Side-chain swaps in an antibody Fv directed at ribosomal protein L29

The target was the 50S ribosomal protein L29 of Labilithrix sp.: MKLSHLSTRDLEAQAQRIEAQLKKLAHRPRPTPSERTLTAELKRMRLSLKDQLQRRDFAPAPRSRDA

The starting Fv, with its heavy chain (HC) and light chain (LC) each numbered sequentially, was: VH: QVQLPESGPRLVKPSETLSLTCSVSGELIQSPFYAWTWIRQHPGKGLEWIGNIFFFGATKYSPSLKTRLTISIDTSKNQFYLRLNSATAADTAVYYCARSASLGQARSNILYRIDVWGQGTTVTVSS VL: DIVMTQSPLSLPVTPGEPASISCRSSQSLLDSDGYNELDWYLQKPGQSPQLLIYLASNRFSGVPDRFSGSGSGTYFTLKISRVEAEDVGVYYCMQSEESPDTFGQGTKVEIK

All structures and binding effects described here came from computation, not experiment.

The first variant carried HC A35E, at a CDR-H1 alanine that only grazed target M1. It ranked far lower than the starting design, which remained the parent. No reliable complex could be modelled, possibly because a carboxylate was hard to accommodate at this site.

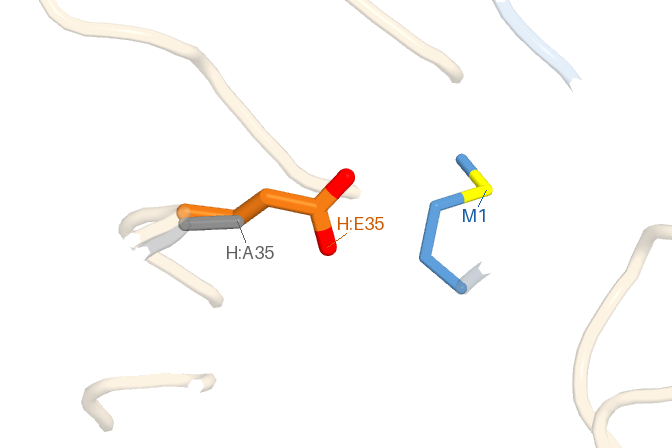
HC A35E beside target M1, with the old side chain in gray, the new one in orange and the target in blue. Throughout, dashed lines are the polar contacts of just the one model drawn; the text counts only contacts that most of the models share.

HC A35F put an aromatic ring in place of the same alanine near target M1. The swap was predicted to be neutral. The ring packed against M1, but LC S99 lost its contact with target H5 and LC D101 its hydrogen bond to the M1 backbone. Bulk appeared tolerable, suggesting that the glutamate's problem had been charge. The alanine was kept.

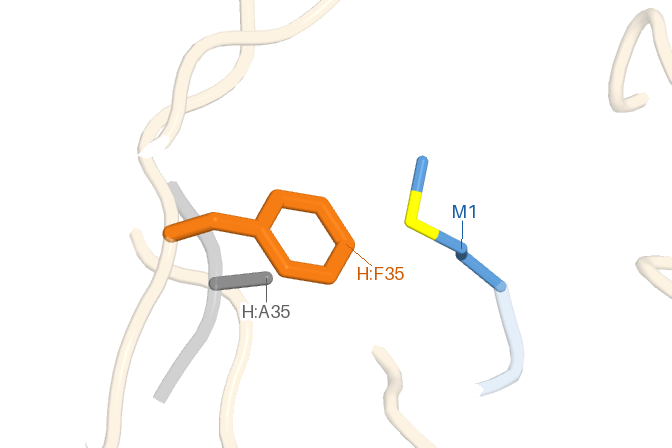
HC A35F beside target M1.

HC Y112K was combined with LC D31W. The CDR-H3 tyrosine lay against target M1, K2 and L3 and shared a backbone hydrogen bond with M1, while the CDR-L1 aspartate brushed K2. Predicted affinity fell sharply. No dependable pose emerged, and the effects of the two swaps could not be separated.

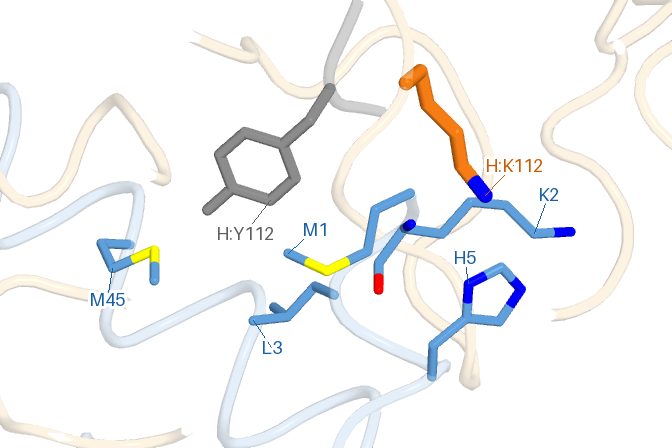
HC Y112K overlaid on the parent's pose, with target M1, K2, L3, H5 and M45.

The next variant paired HC A58Q with HC N109H. The CDR-H2 alanine touched target L6, D10 and Q14, and the CDR-H3 asparagine hydrogen-bonded to target L3 and S4. The pair was computed to be strongly unfavorable. The binding mode became uncertain; histidine may have fitted those hydrogen bonds poorly, although either swap could have been responsible.

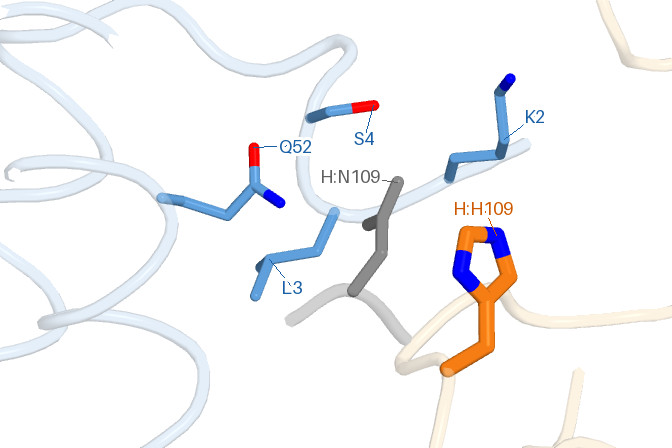
HC N109H overlaid on the parent's pose, with target K2, L3, S4 and Q52.

HC F55L and HC L111S replaced a CDR-H2 phenylalanine that scarcely reached target Q21 and a CDR-H3 leucine resting on target K2. The variant ranked higher and became the parent. Neither new residue made much contact, and HC Y112 lost its packing against target K2 and L3. However, K2 gained a salt bridge to LC D31 and contact with HC N109, and HC S108 hydrogen-bonded to target Q52. The small serine may have let the lysine reach better partners, but its effect was not isolated.

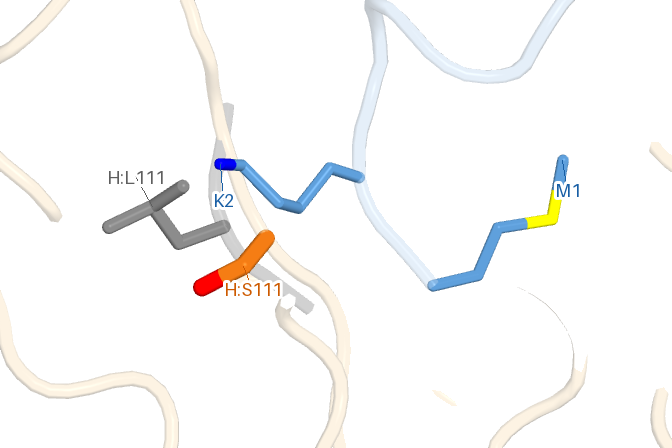
HC L111S beside target M1 and K2.

HC N109I came together with LC E37D. The asparagine touched target K2, S4 and Q52 and hydrogen-bonded to S4, while the CDR-L1 glutamate lay against K2. This combination was predicted to be highly deleterious and gave no trustworthy complex. Isoleucine's lack of a polar group and aspartate's shorter reach were both plausible causes.

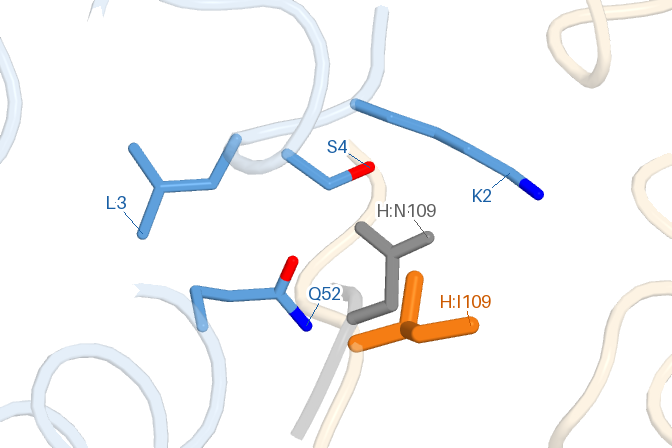
HC N109I among target K2, L3, S4 and Q52.

HC L28P and LC S96G changed a CDR-H1 leucine with no consistent target contact and a CDR-L3 serine that hydrogen-bonded to the backbone of target M1. Predicted affinity rose, and both swaps were carried forward. The serine's bond disappeared, as did the salt bridge from LC D33 to target R55, while LC D101 gained packing against M1. These contacts did not readily explain the gain, which may have come from a change in either loop's shape.

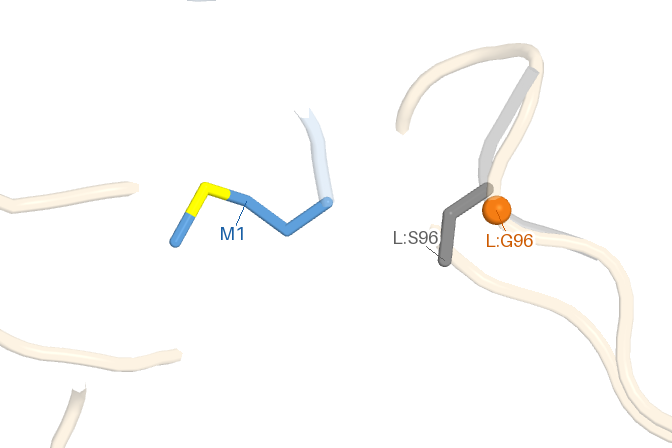
LC S96G beside target M1.

HC A35E was then combined with LC S99L, at residues that skimmed target M1 and leaned on target H5, respectively. The variant ranked far below the parent. Both new side chains packed against M1 and the leucine retained H5, but the pose shifted, and HC F56 lost its backbone hydrogen bonds to target Q14 and R17 and its contact with target I18. The glutamate was the likelier cause, given its earlier effect alone.

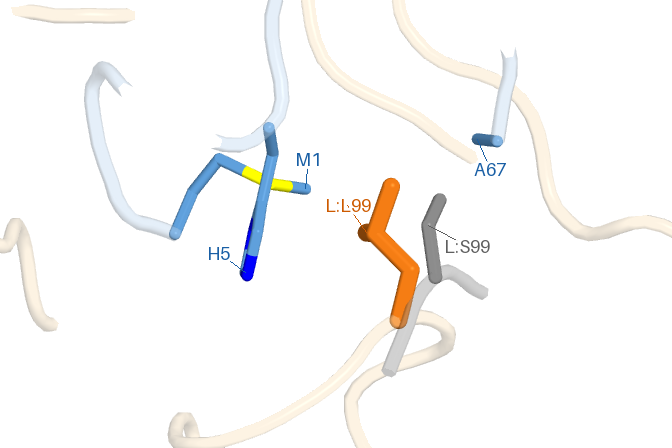
LC S99L with target M1, H5 and A67.

HC F54V shortened a CDR-H2 side chain that sat against target M1 and L6. Predicted affinity fell steeply, and the Fv could no longer be placed with confidence. Valine was probably too small to cover these two hydrophobic residues.

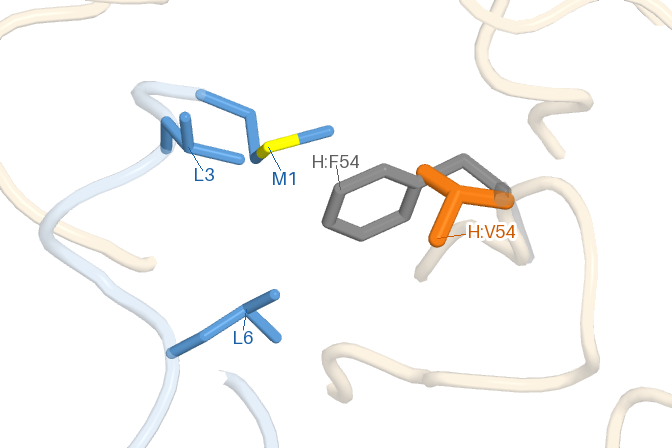
HC F54V overlaid on the parent's pose, with target M1, L3 and L6.

HC Y112I replaced the tyrosine that packed against target M1 and bonded to its backbone. The swap was computed to be very unfavorable. Isoleucine preserved both interactions, so the local contacts offered little explanation. Elsewhere, despite some new contacts, HC F56 lost its hydrogen bonds to target Q14 and R17, and HC S108 left target S48. The ring may have helped to support the surrounding loops.

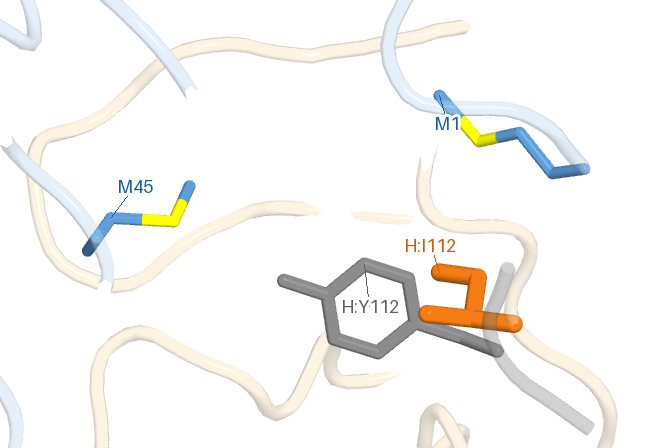
HC Y112I with target M1 and M45.

HC S111L restored leucine at a position touching target K2, while LC D101A replaced a CDR-L3 aspartate that packed against target M1 and hydrogen-bonded to its backbone. The variant ranked much lower and yielded no credible pose. Because the starting design had formed a modelled complex with that leucine, the missing carboxylate seemed the larger problem.

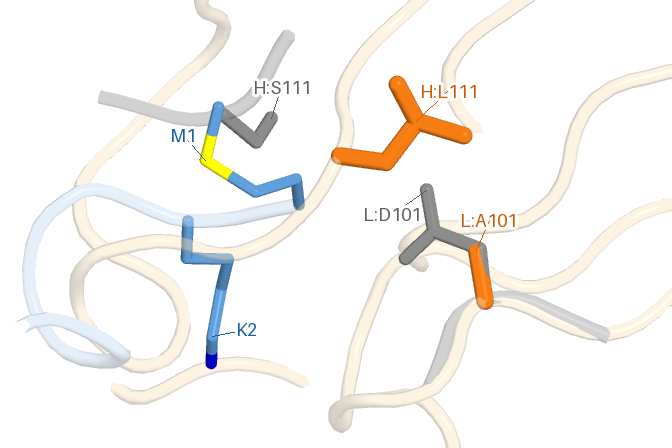
HC S111L and LC D101A overlaid on the parent's pose, with target M1 and K2.

HC F33W enlarged a CDR-H1 ring lying across the helical target residues E41, R44 and M45. Predicted affinity was essentially unchanged, and the parent was retained. Tryptophan kept those contacts and added a hydrogen bond to the E41 backbone, perhaps offset by the loss of the bonds from HC F56 to target Q14 and R17.

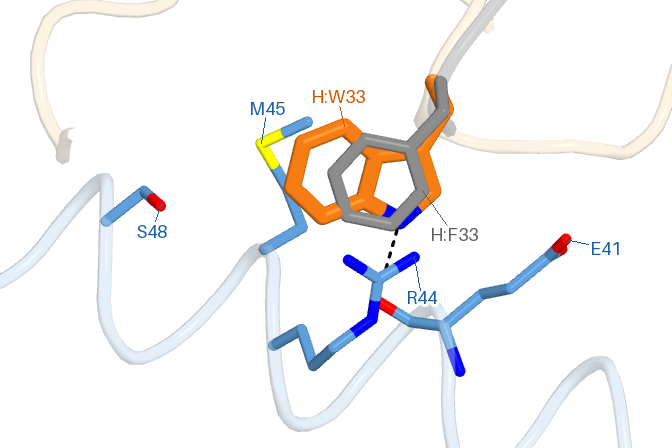
HC F33W with target E41, R44, M45 and S48.

HC N109V removed the amide of a residue that hydrogen-bonded to target L3 and S4 and also touched target K2 and Q52. It was predicted to be strongly deleterious. Valine kept only the K2 contact, and neighboring HC S108 lost its hold on target S48 and D51, although other contacts formed. This lone swap suggested that the asparagine's hydrogen bonds positioned CDR-H3, consistent with the histidine and isoleucine variants.

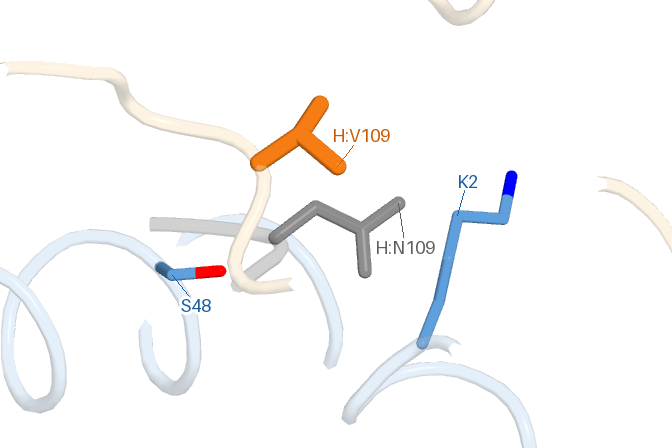
HC N109V with target K2 and S48, the parent overlaid on the variant's pose.

HC A58R was paired with HC I110V. The alanine touched target L6 and Q14, while the CDR-H3 isoleucine met target M45 and shared a backbone hydrogen bond with target L3. Predicted affinity fell by a wide margin. Valine preserved the isoleucine's interactions, whereas arginine gave up L6 and Q14 for a salt bridge to target D10. That exchange may have been costly, although the valine could not be excluded as a cause.

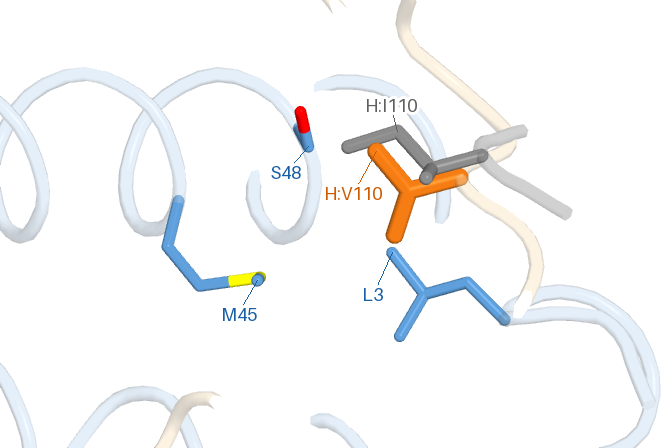
HC I110V with target L3, M45 and S48.

HC Y112R introduced a positive charge where tyrosine lay against target M1. The variant ranked far lower, with no well-defined complex. Together with the lysine and isoleucine variants, it suggested that neither a long cation nor a branched aliphatic group could stand in for the ring.

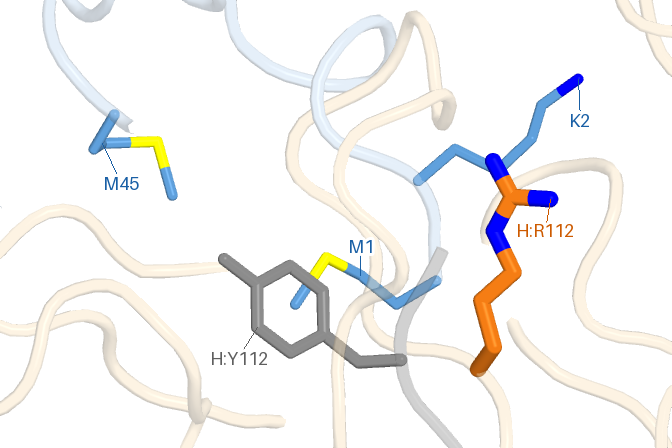
HC Y112R overlaid on the parent's pose, with target M1, K2 and M45.

HC F54W placed a larger ring at the position contacting target M1 and L6. The swap was computed to be favorable and entered the parent. Tryptophan touched the same residues, while HC F56 lost its hydrogen bond to target R17. No new contact accounted for the gain, but fuller coverage of the hydrophobic patch would fit both this result and that of valine.

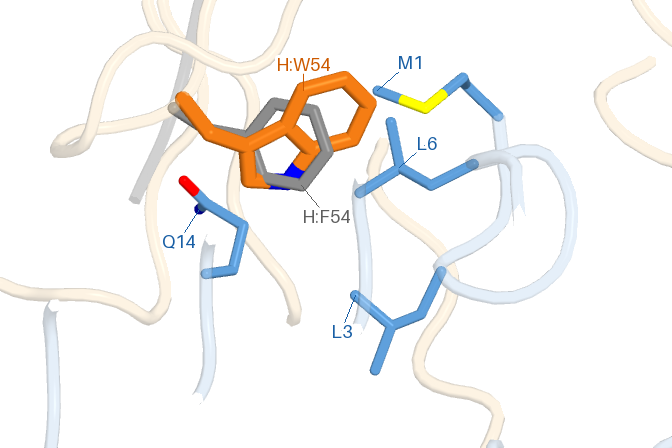
HC F54W with target M1, L3, L6 and Q14.

LC D101N exchanged acid for amide at the residue that touched target M1 and bonded to its backbone. Predicted affinity fell greatly, and no reliable pose was found. As the two side chains are nearly the same shape, the charge probably mattered, perhaps by pairing with the target's free amino terminus. The earlier alanine variant agreed with this reading.

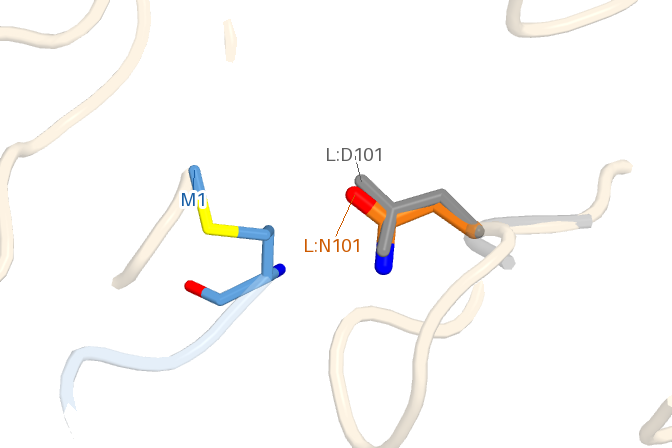
LC D101N overlaid on the parent's pose, with target M1.

HC A58L extended the side chain facing target L6, D10 and Q14. It was predicted to be beneficial and was kept. Leucine held the same partners, and nearby HC W54 now also reached target L3, Q14 and M45. This broader packing apparently outweighed the loss of the HC N52 contact with target M1 and of hydrogen bonds from HC K60 and HC N109 to target H5 and L3, respectively. Nonpolar bulk may have suited the site better than glutamine or arginine, though neither had been tried alone.

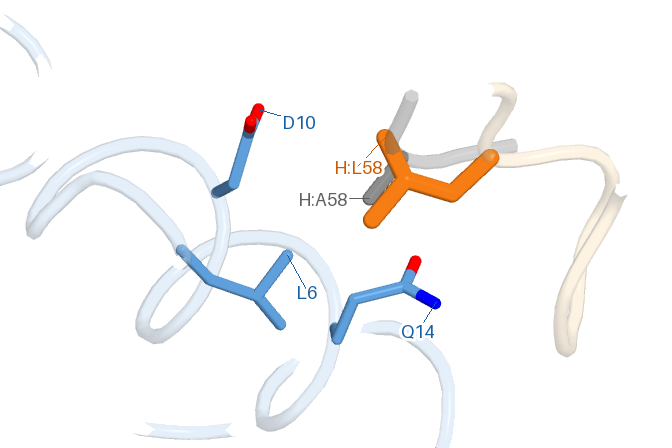
HC A58L with target L6, D10 and Q14.

That variant was the best overall and ranked far higher than the starting design. It carried HC L28P, F54W, F55L, A58L and L111S together with LC S96G: VH: QVQLPESGPRLVKPSETLSLTCSVSGEPIQSPFYAWTWIRQHPGKGLEWIGNIWLFGLTKYSPSLKTRLTISIDTSKNQFYLRLNSATAADTAVYYCARSASLGQARSNISYRIDVWGQGTTVTVSS VL: DIVMTQSPLSLPVTPGEPASISCRSSQSLLDSDGYNELDWYLQKPGQSPQLLIYLASNRFSGVPDRFSGSGSGTYFTLKISRVEAEDVGVYYCMQGEESPDTFGQGTKVEIK

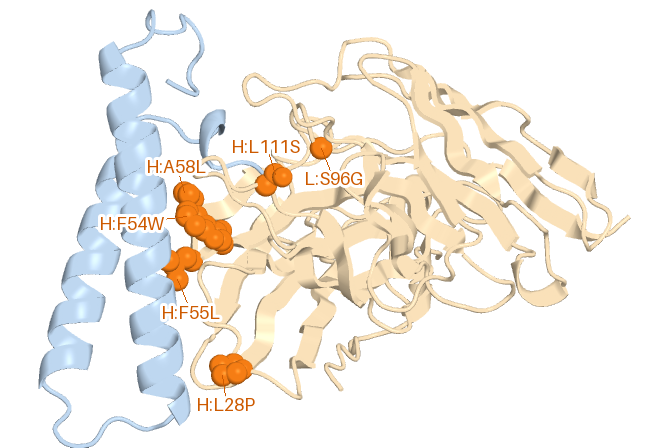
The final complex, with the target in pale blue, the Fv in pale orange and the side chains that differ from the start as orange spheres.

Overall, the predictions favored a binder that enclosed the target's amino-terminal residues and covered the adjoining helices. The hydrophobic patch around target M1, L3 and L6 was best served by a large aromatic at HC 54, leucine at HC 58 and tyrosine at HC 112. Polar recognition came from backbone pairing by HC I110 and HC Y112, asparagine at HC 109 for target S4, and aspartate at LC 101 for target M1. Acidic LC D31 and LC E97 met target K2, beside a small serine at HC 111. On the helices, HC F56 covered target Q14, R17, I18 and Q21, HC P32 and an aromatic at HC 33 covered the surface around target M45, and HC S108 and LC D33 engaged target R55. Of these helix-facing positions only HC 33 was varied, and it accepted phenylalanine and tryptophan about equally.

The predictions disfavored glutamate at HC 35, a small side chain at HC 54, aliphatic or basic replacements at HC 112, and loss of either the HC 109 amide or the LC 101 charge. An added hydrogen bond or salt bridge did not by itself ensure higher predicted affinity, and every favorable variant preserved the aromatic and polar side chains at HC 54, HC 109, HC 112 and LC 101.